Researcher: The target is a putative nucleotidyltransferase from Desulfosporosinus, possibly just one domain of it: MKGGIRITSIETKLLHRLEHLDEGQKNELLEFADGLIKSKGLPPVQDVLSLEDIKNTIVPYCTEYPIRKIGIFGSYARGEADEESDIDLVIEFDGEIGLLAFSGLKARLETSLKRKVDLAEPVTMFERIRTNMEKEVIVIYEKNNNDTCS

The starting design is a 93-residue minibinder: SYFEKLIEAFEKAEKGGEEELEEFYEAAEEYKEFLLEEAEENGLEEEELAQQKIEFAHDLLLALEVIKESKFRKRYWKKLRKEIKEYQELIAQ

Co-folded model of the target and the binder:
Amino acid sequence: MKGGIRITSIETKLLHRLEHLDEGQKNELLEFADGLIKSKGLPPVQDVLSLEDIKNTIVPYCTEYPIRKIGIFGSYARGEADEESDIDLVIEFDGEIGLLAFSGLKARLETSLKRKVDLAEPVTMFERIRTNMEKEVIVIYEKNNNDTCS
Amino acid sequence: SYFEKLIEAFEKAEKGGEEELEEFYEAAEEYKEFLLEEAEENGLEEEELAQQKIEFAHDLLLALEVIKESKFRKRYWKKLRKEIKEYQELIAQ
């Protein structure tokens, strides 16, 4: 890594230094930066959610609604999400759910995750989209998940 | 009445396009505002039926956002028609 002749901003210098750090060390820098932001009285910076954070936020709803299975697909499943990405969820219920209850659940998830949520049932997806979703989906909840099938 | 206007807008939106859907959304907002004002003016904010009506109108607005994203999927319109009929039965008691 040799530019040699470039005029570099402080941001460029920081990026250069990050190339020498492992993920744990980078996390320590993020914590320090968050502390500086907090000490200035500024609100926390909102980042891309981890799949674990999404899962932990969603799982409590799985006891309140008749949910059989939920998966994550799209940019979050592919590891391509940014801070502006929607969270794409595919959901299956035990039996039929009304549109009003479905829409209420979507809105509650959006409030809890502080992101737009694209909540879809497999039966409402176009075939091409469903096929692509099935290739990448990460299941985060499944009711009565056992391996007794043989 | 506001409810009759809502039903007329629903029937147009079910058969129409994006303009009719937007008119239905506006009718639902007006219905919700009417219900809130009616409950406040008559001291009904804690009355169960008034709360159920307001909740229906709120959830209807959320459901219309879902329909808008799905671009008029016939399955969602069928569900909504059934739910509107259930609401009609509730308020007729």
């Amino acid at each position: 890594m040799k530019g040699g002749i470039r005029i570099t901003s402080i941001e460029t210098k920081l990026l250069h230094r990050l190339e020498h750090l492992d993920e744990g060390q980078k996390n320590e820098l993020l914590e320090f930066a968050d502390g500086l932001i907090k000490s200035k009285g500024l609100p926390p910076v909102q980042d891309v959610l981890s799949l674990e954070d999404i899962k932990n936020t969603i799982v409590p709803y799985c006891t309140e609604y008749p949910i059989r299975k939920i998966g994550i697909f799209g940019s979050y499943a592919r590891g391509e999400a940014d801070e502006e990405s929607d969270i794409d969820l595919v959901i299956e219920f035990d039996g039929e759910i009304g549109l009003l209850a479905f829409s209420g659940l979507k809105a509650r998830l959006e409030t809890s995750l502080k992101r737009k949520v694209d909540l879809a049932e497999p039966v409402t997806m176009f075939e091409r989209i469903r096929t692509n979703m099935e290739k990448e989906v990460i299941v985060i909840y499944e009711k009565n998940n056992n391996d007794t099938c043989s | 009445s506001y409810f009759e206007k809502l039903i007329e807008a629903f029937e147009k939106a079910e058969k129409g396009g994006e303009e009719e859907l937007e008119e239905f959304y506006e009718a639902a907002e007006e219905y919700k505002e009417f219900l809130l004002e009616e409950a406040e003016e008559n001291g009904l904010e804690e009355e169960e039926l008034a709360q159920q009506k307001i909740e229906f109108a709120h959830d209807l607005l959320l459901a219309l956002e879902v329909i808008k994203e799905s671009k008029f999927r016939k399955r969602y319109w069928k569900k909504l028609r059934k739910e509107i009929k259930e609401y009609q039965e509730l308020i007729a008691q």

How does it sit?

Modeller: All structures and binding outcomes here come from prediction, not measurement. The binder's third and fourth helices lie against a target helix. Binder residues Ala63, Ile67 and Tyr76 gather around the target's Leu99, while Phe56 and Asp59 meet its Leu100.

Researcher: What happens with K71N, in the loop between those helices, and E83D, in helix 4?

Modeller: This candidate is predicted to bind much more tightly and becomes the parent, the design that further replacements build on. Position 71 has no steady contact either way. Asp83 keeps glutamate's hydrogen bonds to the backbone of target Leu99 and Leu100, and binder Tyr76 gains one to target Thr124. A shorter carboxylate may cap the start of the target helix more neatly, though neither replacement is isolated.

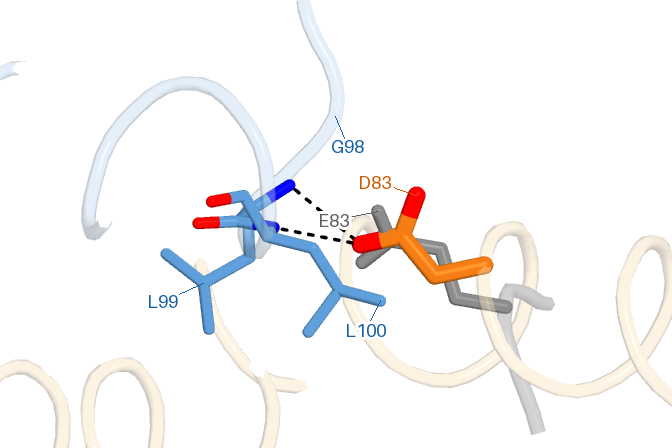
E83D beside target Gly98, Leu99 and Leu100, with the old side chain gray, the new one orange and the target's residues blue. Throughout, dashed lines are the polar contacts of just the one model drawn; some don't hold up in repeat predictions, and the text doesn't count them.

Researcher: And D59L in helix 3, with I91V near the binder's end?

Modeller: The predicted effect is positive, and both carry forward. Leu59 touches target Leu100 as aspartate did, but offers a nonpolar partner in place of a charge. That is the likelier cause, since position 91 has no steady contact before or after.

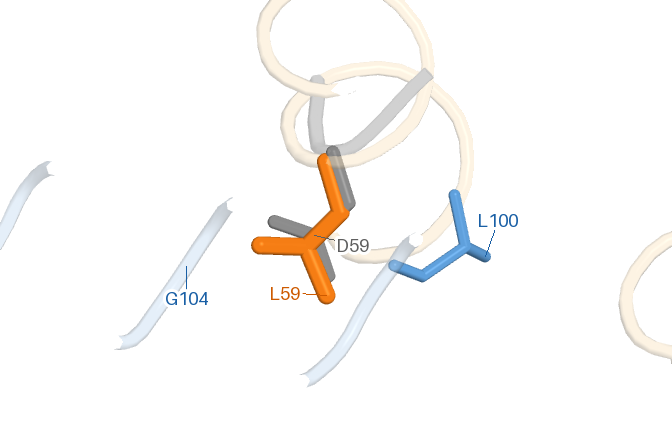
D59L with target Leu100 and Gly104.

Researcher: What about R73L and K82L, both in helix 4?

Modeller: They are predicted to impair binding severely, so the parent stays. Arg73 hydrogen-bonds to the backbone of target Thr124 and touches Phe126, while Lys82 forms a salt bridge with target Glu96. Leucine can make neither polar bond, which may matter, but the candidate has no reliable placement to inspect.

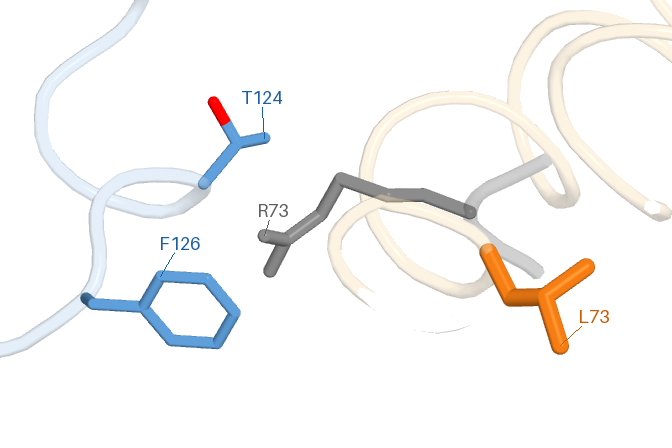
R73L with target Thr124 and Phe126.

Researcher: R75Y alone, in the same helix?

Modeller: It is predicted to improve binding and joins the parent. Tyrosine keeps arginine's contacts with target Val123 and Thr124 and adds a hydrogen bond to Glu121, so a ring with a polar tip seems to suit this loop. Binder Val66, Asn71 and Phe72 gain contacts too, although Arg73 loses its own and Glu69 loses its salt bridge to target Lys106.

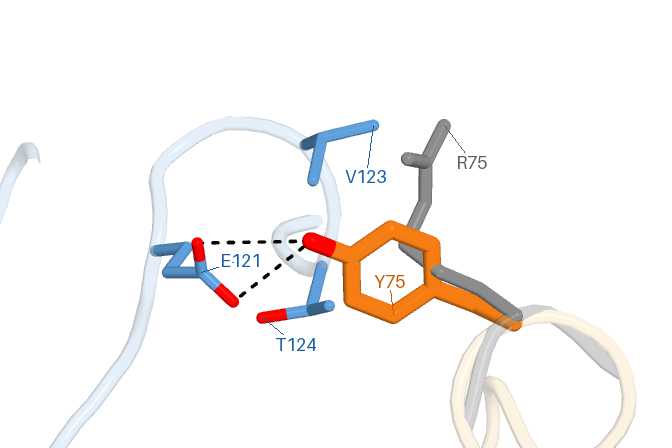
R75Y with target Glu121, Val123 and Thr124.

Researcher: How do I67F and Y76F fare, one in each interface helix?

Modeller: This candidate is predicted to bind far more weakly and is dropped. Both positions still touch target Leu99, but position 76 loses Thr124, and binder Val66 loses Leu99. A ring at 67 may crowd the site, or the polar tip at 76 may be missed.

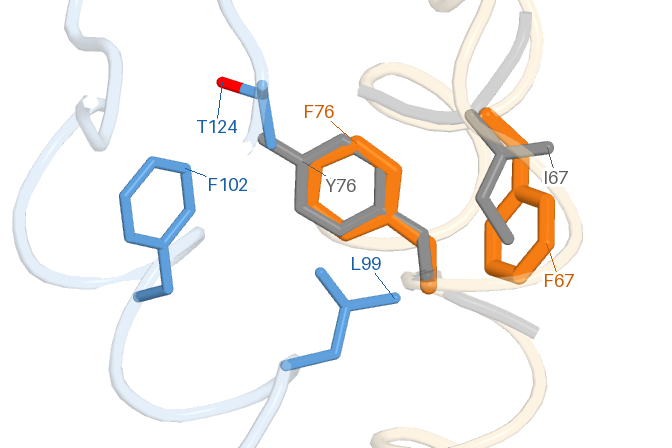
Y76F and I67F with target Leu99, Phe102 and Thr124.

Researcher: Take F72Y in the loop, with D83N.

Modeller: Their predicted effect is negative, so neither is kept. Phe72 touches target Thr124, Met125 and Phe126, whereas tyrosine meets only Thr124. Asn83 retains both backbone hydrogen bonds but loses target Gly98. It also lacks the negative charge that suits the start of a helix. Either replacement could be responsible.

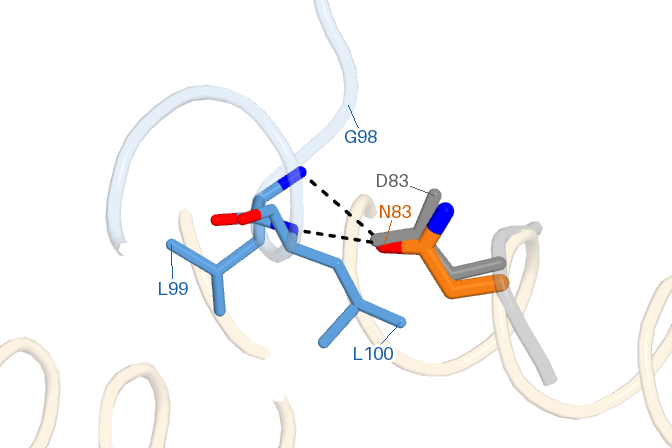
D83N with target Gly98, Leu99 and Leu100.

Researcher: What of A63E in helix 3, plus D83K?

Modeller: Much weaker binding is predicted, and the parent stands. The candidate's position on the target is uncertain, but chemistry suggests two problems. Glutamate brings bulk and charge where Ala63 meets target Leu99, and lysine cannot accept the backbone hydrogen bonds that Asp83 does.

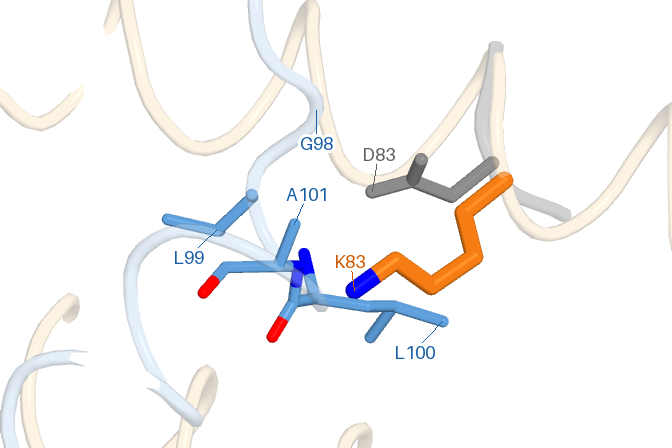
D83K laid onto the parent's pose, with target Gly98, Leu99, Leu100 and Ala101.

Researcher: And L59V with K79H, in helices 3 and 4?

Modeller: The pair is predicted to impair binding and is set aside. Val59 still reaches target Leu100. His79 keeps lysine's hydrogen bond to the backbone of target Ile97 but loses the salt bridge to Glu96, which binder Lys82 takes up. Perhaps that bridge works better from 79, or the smaller valine covers Leu100 less well.

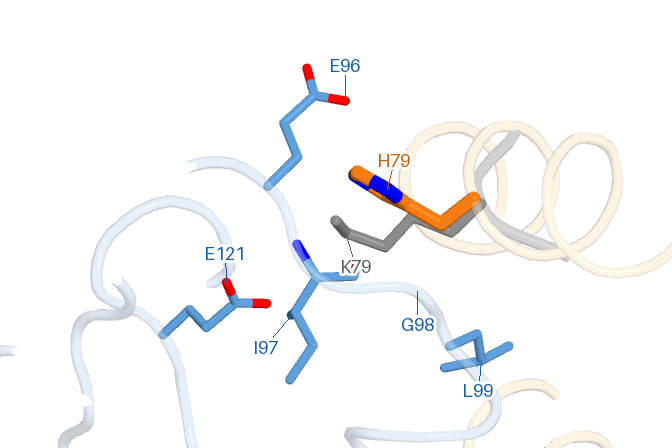
K79H with target Glu96, Ile97, Gly98, Leu99 and Glu121.

Researcher: Suppose the neighbours change together, as K79L and L80R?

Modeller: The predicted effect is strongly negative, so both are discarded, and no dependable pose emerges. Leucine cannot supply Lys79's salt bridge or hydrogen bond. Arginine would put a charge where Leu80 grazes target Leu99 and Leu100, plausibly a poor match as well.

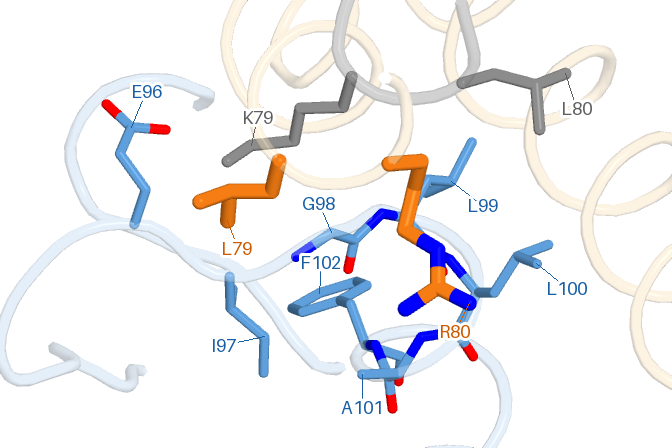
K79L and L80R laid onto the parent's pose, with target residues Glu96 through Phe102.

Researcher: How about V66T in helix 3 and N71P in the loop?

Modeller: Predicted binding is essentially unchanged, and the parent remains. Threonine, shaped like valine, keeps the contact with target Leu99 and turns the one with Ser103 into a hydrogen bond. Proline touches target Phe126 as asparagine does. Both positions appear tolerant.

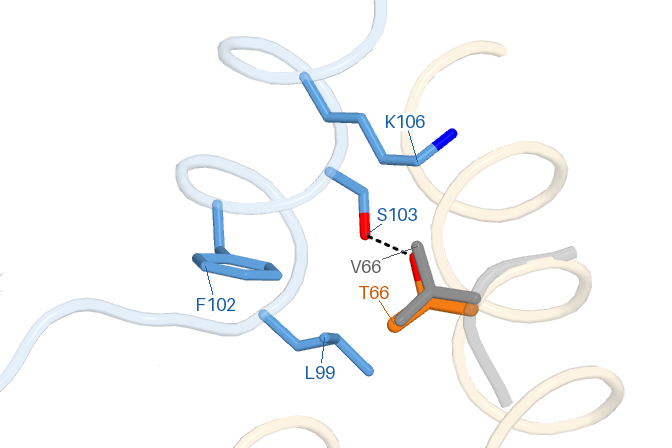
V66T with target Leu99, Phe102, Ser103 and Lys106.

Researcher: What do F56I in helix 3 and L80F in helix 4 do?

Modeller: The candidate is predicted to bind more weakly and is not retained. Ile56 only brushes target Leu100, which Phe56 rests against, while Phe80 makes fuller contact with Leu99 and Leu100 than leucine does. The gain may not repay the loss, or the new ring may crowd its neighbours.

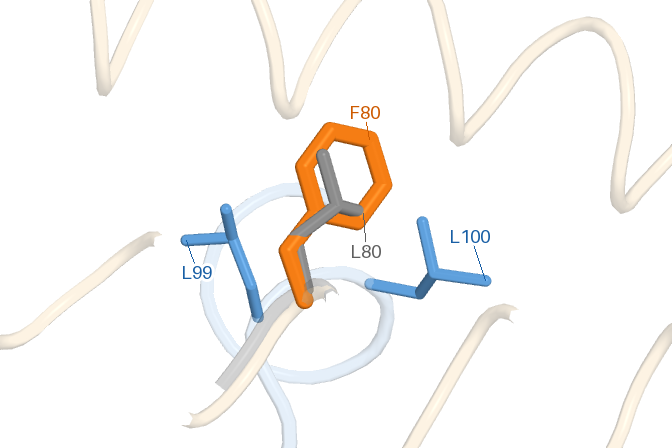
L80F with target Leu99 and Leu100.

Researcher: And Y76R by itself?

Modeller: Its predicted effect is neutral, so tyrosine stays. Arginine keeps target Leu99, trades Thr124 for Phe102 and forms a salt bridge with Glu121. However, binder Val66 loses its Leu99 contact and Lys79 its backbone hydrogen bond, so gains and losses may cancel.

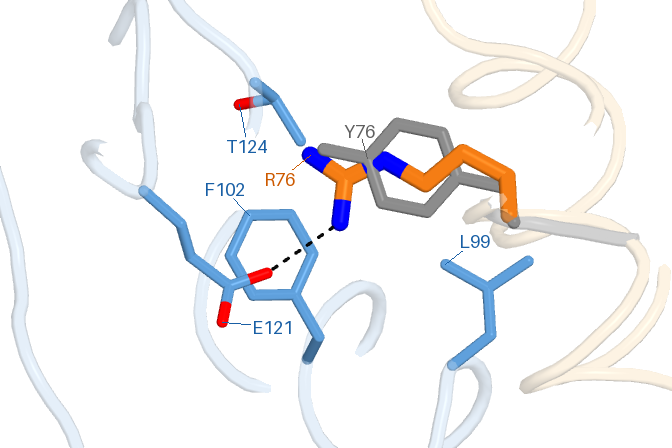
Y76R with target Leu99, Phe102, Glu121 and Thr124.

Researcher: What comes of L60M in helix 3, with D83F?

Modeller: They are predicted to impair binding greatly and are left out. The candidate cannot be placed with confidence. Leu60 only skims target Leu100, so suspicion falls more on Phe83, whose bulky ring cannot accept hydrogen bonds from the target backbone.

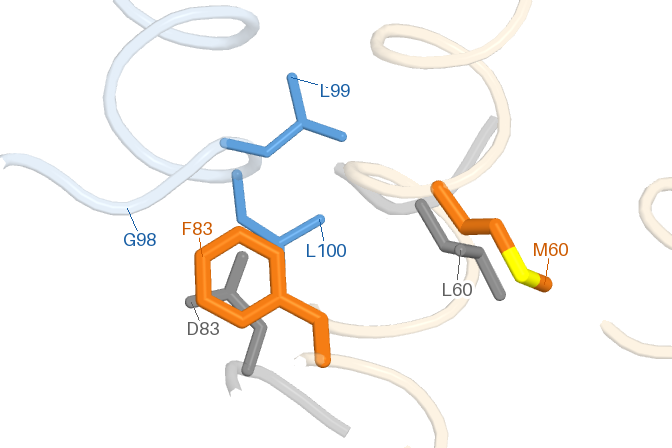
D83F and L60M with target Gly98, Leu99 and Leu100.

Researcher: And F24L in helix 2, with F72A?

Modeller: This candidate is predicted to bind about as tightly as the parent, which stays. Position 24 has no steady contact in either. Ala72 gives up target Met125 and Phe126, while binder Val66 and Leu80 gain contacts on the target helix. The ring at 72 seems dispensable, so those same lost contacts are a doubtful explanation for the F72Y candidate.

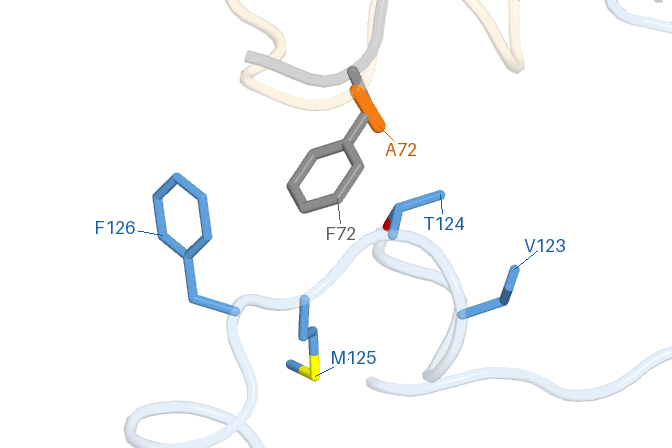
F72A with target Val123, Thr124, Met125 and Phe126.

Researcher: What does L62D do in helix 3?

Modeller: It is predicted to impair binding and is not adopted. Leu62 lies against target Ala107, whereas aspartate meets Ser103. Binder Ala63 gains a backbone hydrogen bond to Ser103, and the salt bridge with target Glu96 passes from Lys79 to Lys82. Losing nonpolar cover over Ala107 probably contributes.

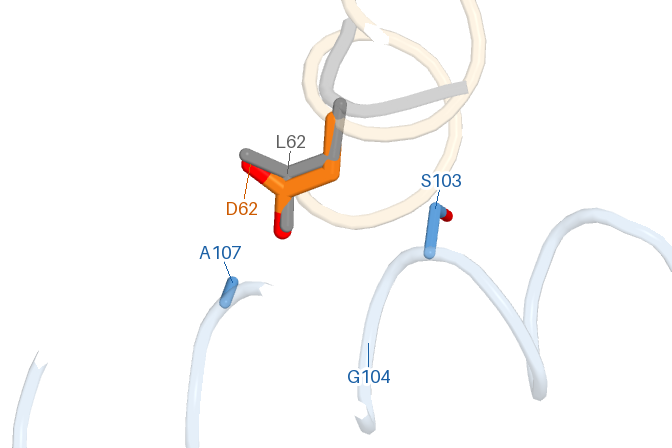
L62D with target Ser103, Gly104 and Ala107.

Researcher: Which design is best overall?

Modeller: The one carrying D59L, K71N, R75Y, E83D and I91V, which has a confidently modelled interface and is predicted to bind much more tightly than the start: SYFEKLIEAFEKAEKGGEEELEEFYEAAEEYKEFLLEEAEENGLEEEELAQQKIEFAHLLLLALEVIKESNFRKYYWKKLRKDIKEYQELVAQ

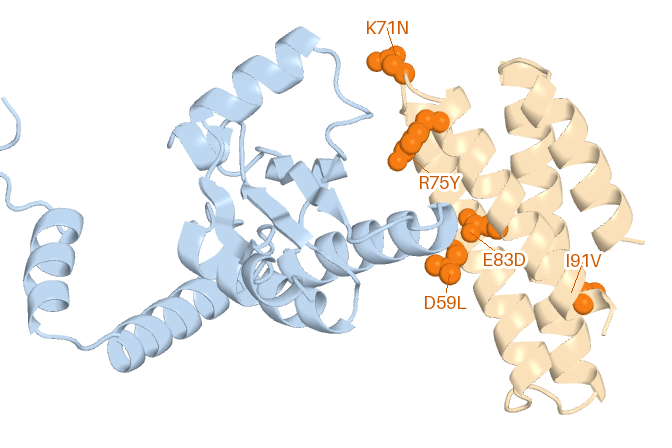
The whole final complex, with the target pale blue, the binder pale orange and side chains that differ from the start as orange spheres.

Researcher: So what does this target want from a binder?

Modeller: The predictions favor nonpolar cover for its helix: binder Phe56 and Leu59 on Leu100, Ala63 and Ile67 on Leu99, and Leu62 on Ala107. Around that, they favor Asp83 capping the helix, Lys79 pairing with target Glu96, and Tyr75 reaching target Glu121. Position 76 takes tyrosine or arginine, and 66, 71 and 72 allow some variation.

They disfavor aspartate at 62. Less certainly, because these replacements come in pairs, they argue against charge at 63 or 80, a ring at 67, and giving up the carboxylate at 83 or the lysine at 79.